Nanobody design against a 4-fold beta flower domain-containing protein

Target, from Chloroflexota: MNTRGIYDRDGEVFGYVAGNQVFTLEGVLTGVIRDRVIYDLENERRWQIDGDALVNIRGEVEGYLGAPVSRDEW

Starting nanobody, numbered sequentially along the chain: QVQLVESGGGLVQPGGSLRLSCAASGFTSSSYSMGWYRQAPGKQRELVARFLAGGITYYADSVKGRFTISGDNAKNTVYLQMNSLKPEDTAVYYCNARRTLSIFTRESYDYWGQGTQVTVSS

This is the structural model for those sequences.
Amino acid sequence: MNTRGIYDRDGEVFGYVAGNQVFTLEGVLTGVIRDRVIYDLENERRWQIDGDALVNIRGEVEGYLGAPVSRDEW
Amino acid sequence: QVQLVESGGGLVQPGGSLRLSCAASGFTSSSYSMGWYRQAPGKQRELVARFLAGGITYYADSVKGRFTISGDNAKNTVYLQMNSLKPEDTAVYYCNARRTLSIFTRESYDYWGQGTQVTVSS
Repeated sequence: MNTRGIYDRDGEVFGYVAGNQVFTLEGVLTGVIRDRVIYDLENERRWQIDGDALVNIRGEVEGYLGAPVSRDEW
Repeated sequence: QVQLVESGGGLVQPGGSLRLSCAASGFTSSSYSMGWYRQAPGKQRELVARFLAGGITYYADSVKGRFTISGDNAKNTVYLQMNSLKPEDTAVYYCNARRTLSIFTRESYDYWGQGTQVTVSS
């Protein structure tokens, strides 16, 4: 499973990516990835993936894709 | 009304263990992500462990391998098992319940408990 957390500059996780889909921490689908661009569910362009950085339409970094989050509960 | 009540804190020697509990009431479901934060004096509150959906958990690097988050949905309760405790783990530990409105604007509803003190000292 290719799951990656979405982190802010302070290391706080606030979402995650699984496959080409973007989710809230609660598991609610909130975006999709096409050609390294994240669109919301209204098909509006929100972020571009540039390396590990997530960059908004104004060129500002909104977050980072990190290593996979832990899956096991024990 | 959402209420979160932490318990299980206390004084423990280095290398010891504690289990924190967070009993939640007043919300209607799995629409919330639950997590544990801590705040030491003079420092910012930091994320320690959090449930993500799909059986995925997050741990801060400083606690990986020592702390375990778990839950009991029947009791609406989240636990933090803390093993191999160190003096730098000394902090007030807070339970958080979050409902995300938008990750793109970082808007969310957040509910916090009163906190429980954990002190690790010889």

All structures and binding changes here are computational predictions, not measurements.

Problem. The first step edits the binder with S33→T, A53→I and T100→V. S33 packs on target L25 and E26, A53 hydrogen bonds with target L25 backbone to backbone, and T100 touches target T24 and hydrogen bonds to E26. What happens?

Solution. The edits are predicted to destabilize the complex severely, leaving no reliable pose. Added bulk may crowd target L25 and E26, but no single edit can be blamed.

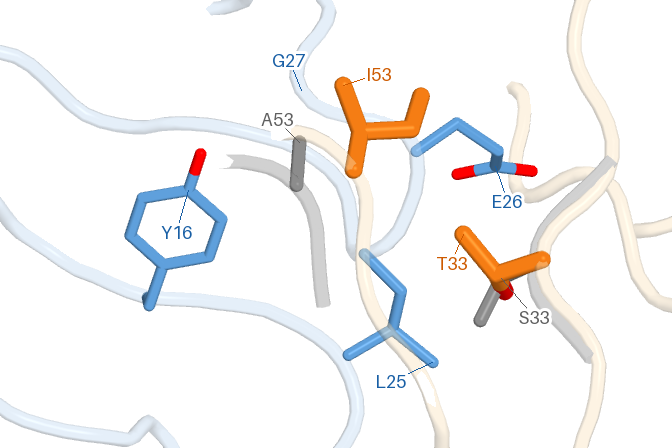
A53→I and S33→T overlaid on the starting pose near target L25 and E26, with old side chains gray, new ones orange and target residues blue. Dashes in these pictures mark polar contacts in a single prediction; the discussion ignores those that don't recur across predictions.

Problem. Binder S31 only grazes target E26, which T100 hydrogen bonds, and A53 meets the backbone of target L25. How do S31→W, A53→L and T100→S fare?

Solution. The variant comes out far behind in the prediction, with its placement uncertain. Serine keeps a hydroxyl at 100, so the larger side chains at 31 and 53 are plausible suspects.

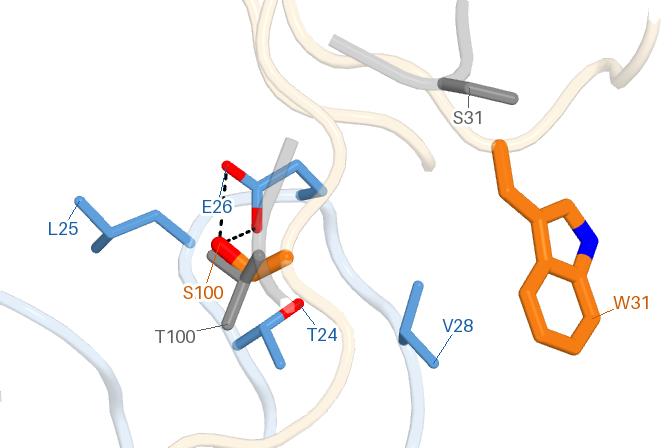
T100→S and S31→W near target T24, L25 and E26.

Problem. Binder L52 packs on target Y16 and L25, F104 on target I38, D40, R46 and W47, and R106 on target F14 while forming a salt bridge to D8. What follows from L52→W, F104→D and R106→W?

Solution. Predicted binding weakens sharply, and no trustworthy pose emerges. Aspartate would put like charge near target D40, and tryptophan cannot form the salt bridge; either could contribute.

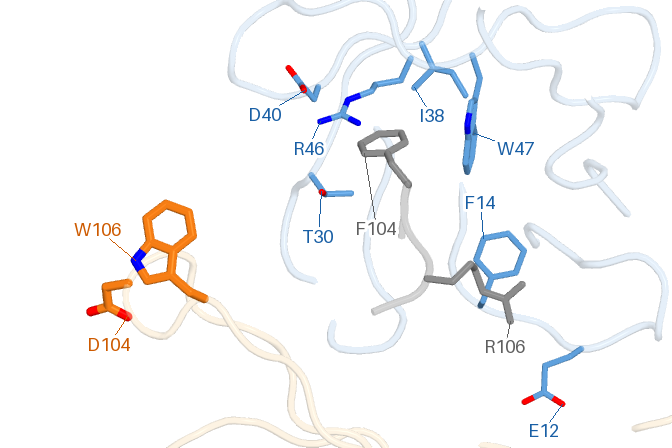
R106→W and F104→D overlaid on the starting pose near target F14, D40 and W47.

Problem. Binder T100 touches target T24 and hydrogen bonds to E26 through both backbone and side chain. What does T100→I do alone?

Solution. It gives a much poorer predicted binder without a dependable pose. Isoleucine lacks the hydroxyl, a loss this design may be unable to offset.

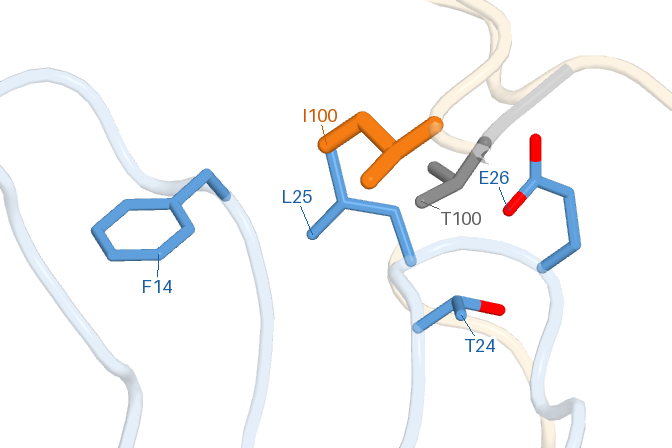
T100→I beside target T24, L25 and E26.

Problem. Binder R50 and L52 both rest on target L25, L52 also on Y16, and F104 on the patch around target W47. How do R50→L, L52→V and F104→S compare with the running best?

Solution. They are predicted to diminish binding greatly, and the pose is unresolved. Each side chain shrinks, which probably sacrifices packing.

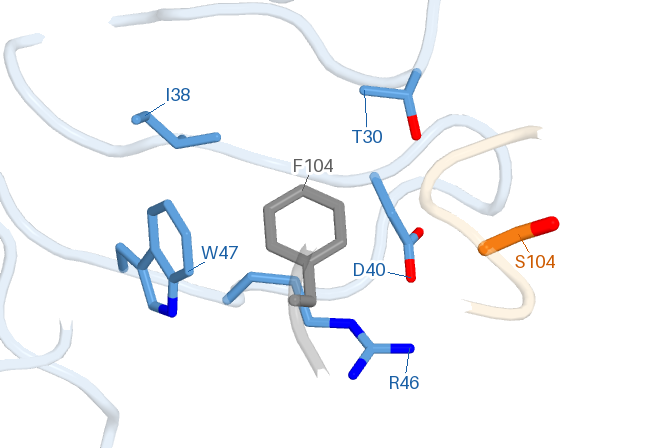
F104→S overlaid on the starting pose near target I38, R46 and W47.

Problem. Binder S31 brushes target E26, G55 brushes target R71 and D72, and R98 forms a salt bridge with target E12. What comes of S31→K, G55→D and R98→N?

Solution. This step falls far behind in the prediction, without a convincing pose. Neutral asparagine cannot keep the salt bridge, though the other edits may also matter.

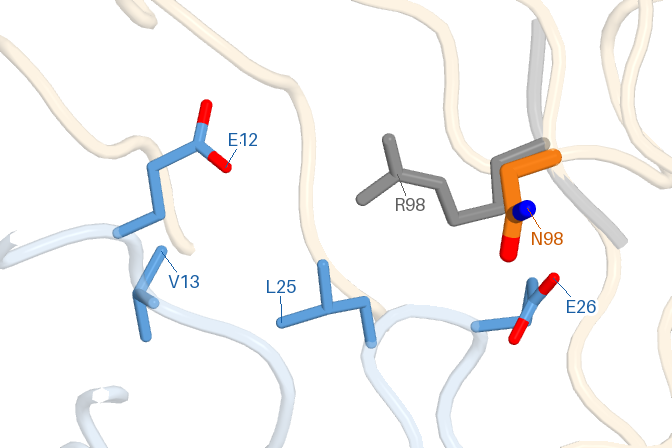
R98→N near target E12 and L25.

Problem. Binder R50 packs against target L25. Does R50→K, which keeps the charge, change anything?

Solution. Yes, it is predicted to weaken binding. K50 still touches target L25, while binder S33 gains a hydrogen bond to target E26 and binder R106 one to the backbone of target E62. These contacts do not explain the decline; arginine's broad, flat tip may simply fit better.

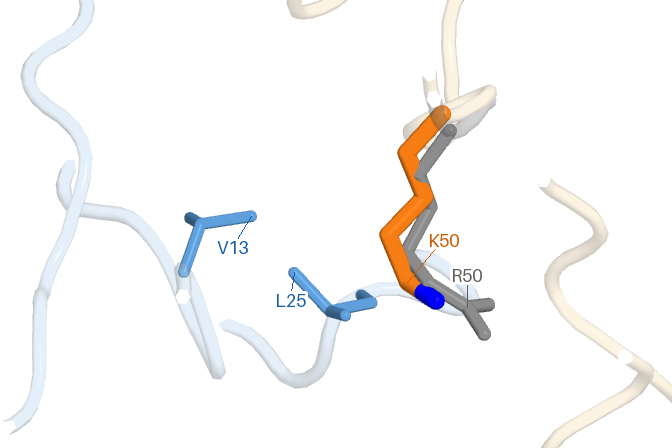
R50→K beside target V13 and L25.

Problem. Binder F51 and R99 lightly touch target L25 and E26 respectively, while R98 pairs with target E12. What do F51→L, R98→A and R99→S do?

Solution. The predicted complex is greatly destabilized and has no settled pose. Removing positive charge beside these target glutamates is a possible cause, though untested in isolation.

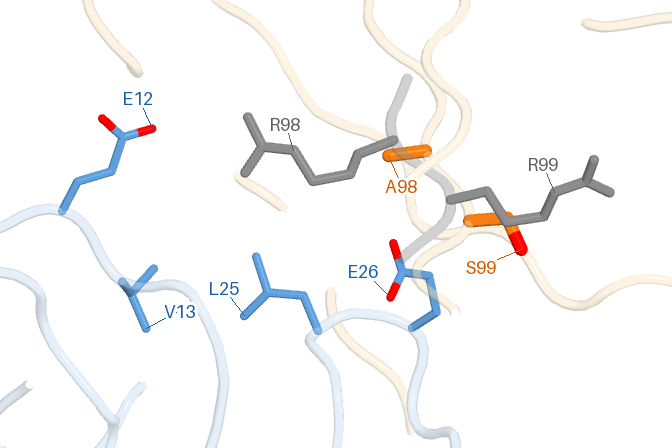
R98→A and R99→S near target E12 and E26.

Problem. Binder G55 makes only glancing contact with target R71 and D72. What is the effect of G55→Y?

Solution. Predicted binding diminishes drastically, and the nanobody cannot be placed with confidence. The ring may not fit, or CDR2 may need a backbone shape that suits glycine.

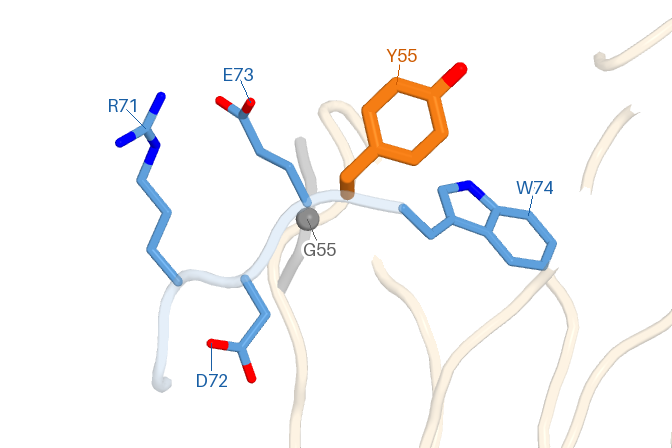
G55→Y near target R71, D72 and W74.

Problem. Binder I56 packs on target T3, T100 touches target T24 and bonds to E26, and I103 packs on target F14, T24, T30 and W47. How do I56→L, T100→I and I103→L fare together?

Solution. They are predicted to strengthen binding, and the variant becomes the running best. L56 extends its reach to target Y16 and V69. I100 packs on target T24, L25 and E26, keeping its backbone bond to E26. L103 loses only target T24, and binder R98 now touches target L25. Broader nonpolar packing probably helps. Since T100→I alone was heavily disfavored, its effect appears to depend on one or both companion edits.

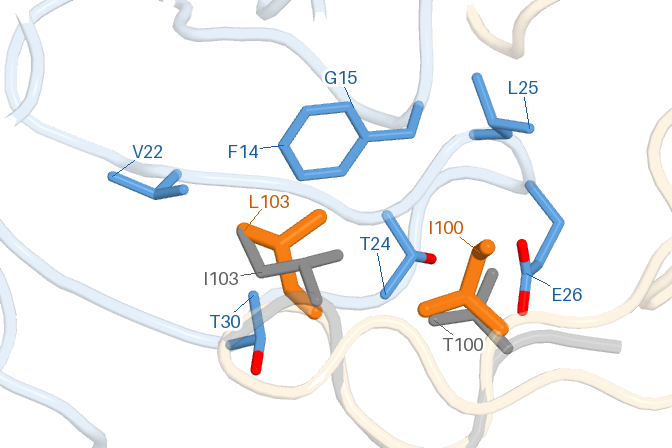
I103→L and T100→I near target F14, T24, L25 and E26.

Problem. Binder F104 lies against target I38, D40, R46 and W47. What does F104→Y do to the running best?

Solution. Predicted binding is essentially unchanged, so F104 stays. Tyrosine keeps those contacts, touches target T30 and hydrogen bonds to its backbone. The new bond may merely repay the cost of taking the hydroxyl out of water.

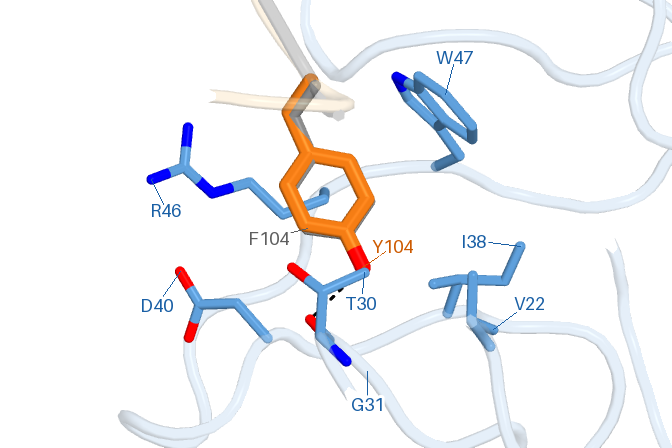
F104→Y among target T30, I38, D40, R46 and W47.

Problem. Binder Y32 and R99 just graze target E26, and Y59 has no consistent target contact. What results from Y32→R, Y59→H and R99→T?

Solution. The variant is a far poorer predicted binder with no reliable pose. Such light contacts do not explain this; the residues may help shape the binder's loops.

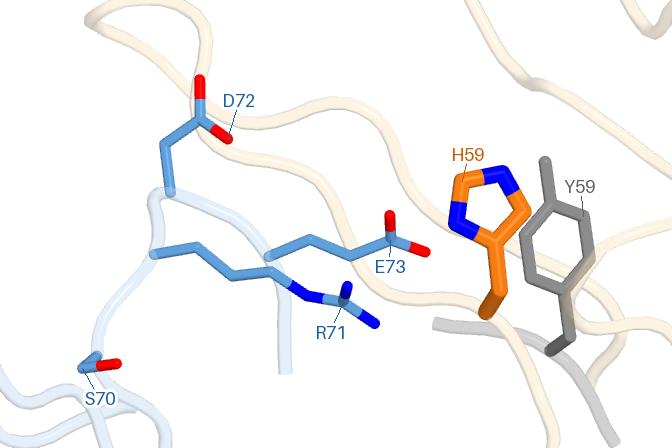
Y59→H near target S70, R71 and D72.

Problem. Binder R99 brushes target E26, I100 packs on target T24, L25 and E26, and R106 meets target D8 and F14. How do R99→Q, I100→L and R106→N fare?

Solution. They come out far behind in the prediction, with the pose in doubt. Lost positive charge on an acidic target is one possible reason, and altered branching at 100 another.

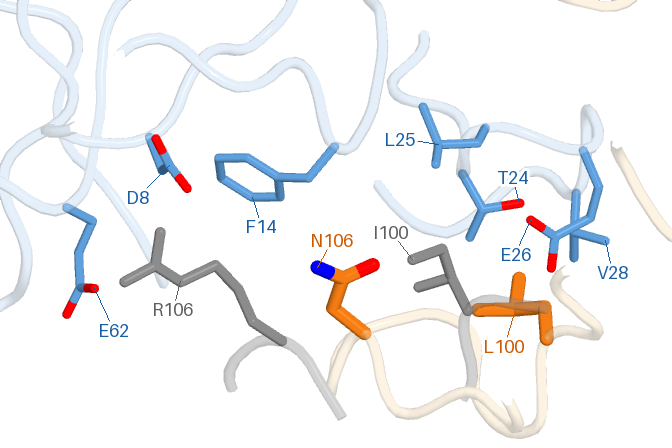
I100→L and R106→N overlaid on the running best's pose near target D8, F14 and E26.

Problem. Binder Y59 has no lasting target contact, R99 skims target E26, and L103 packs on target F14, T30 and W47. What happens with Y59→D, R99→H and L103→N?

Solution. Binding is predicted to weaken greatly, and no clear pose remains. Polar asparagine probably suits the aromatic patch poorly, although the edits cannot be separated.

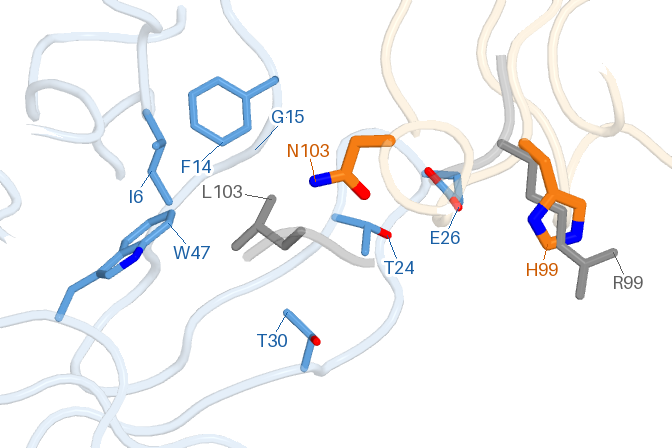
L103→N and R99→H overlaid on the running best's pose near target F14, E26 and W47.

Problem. Binder Y109, in CDR3, makes no steady contact with the target. Does Y109→I matter?

Solution. It is predicted to boost binding and joins the running best. I109 has no steady target contact either, so any benefit is presumably indirect, perhaps through the shape of CDR3.

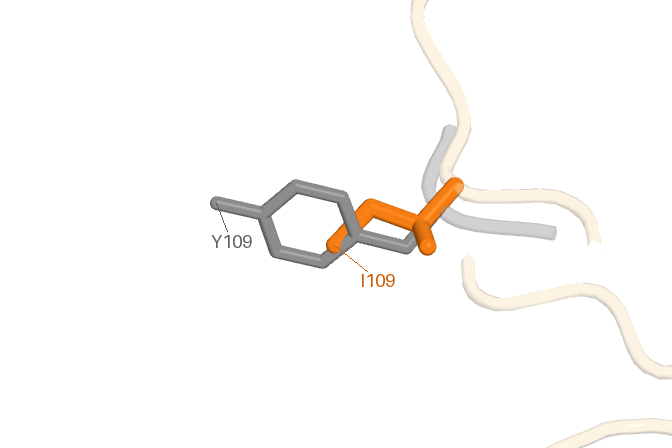
Y109→I, with no target residue close enough to draw.

Problem. Binder R50 still rests on target L25. What does R50→A do?

Solution. It is predicted to destabilize the complex badly, leaving no credible pose, so R50 stays. With lysine also disfavored, this suggests that arginine's size and shape matter beyond its charge.

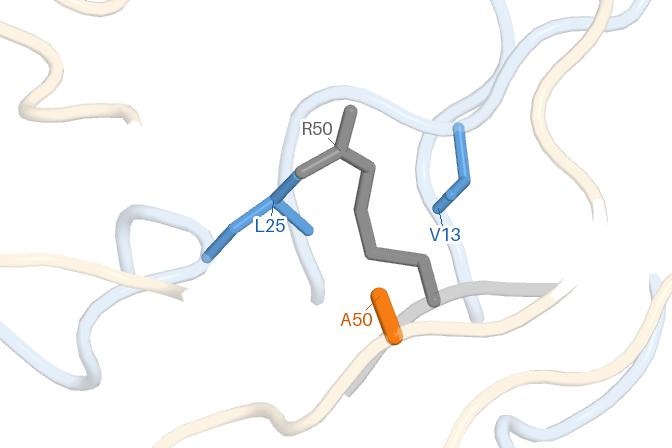
R50→A near target V13 and L25.

The best design overall carries I56→L, T100→I, I103→L and Y109→I, and comes out ahead of the start with a confidently predicted interface: QVQLVESGGGLVQPGGSLRLSCAASGFTSSSYSMGWYRQAPGKQRELVARFLAGGLTYYADSVKGRFTISGDNAKNTVYLQMNSLKPEDTAVYYCNARRILSLFTRESIDYWGQGTQVTVSS

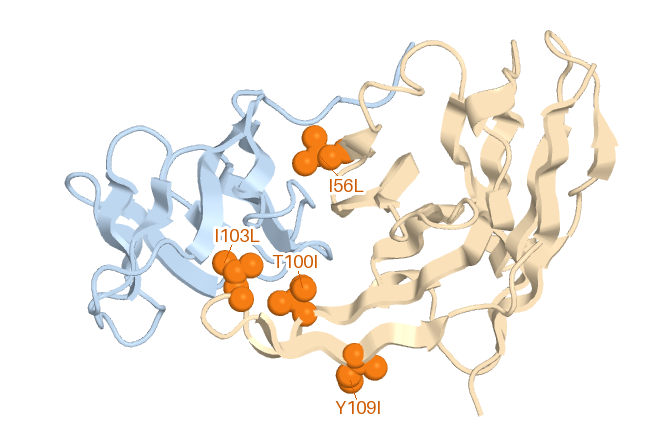
The final complex, with the target pale blue, the binder pale orange and the changed side chains as orange spheres.

The predictions favor a binder that surrounds target L25 with R50, L52 and I100 and forms backbone hydrogen bonds to L25 and E26 through A53 and I100. They favor nonpolar L103 against target F14 and W47, phenylalanine or tyrosine at 104 beside target I38 and W47, and L56 against target Y16 and V69, though the leucines and I100 gain only as a set. Target E12 is met by binder R98 and Y37. In the final model, binder R106 packs on target F14 and bonds to the backbone of E62, its salt bridge to D8 no longer seen, while the backbones of binder G54, G55 and T57 bond to target R71, D72 and S70. Away from the interface, isoleucine is preferred to tyrosine at binder 109.

The predictions disfavor lysine or alanine at binder 50, tyrosine at 55, and T100→I by itself. Less certainly, since these edits come only in groups, they argue against enlarging A53, removing R98, R99 or R106, and placing small polar side chains at 103 or 104.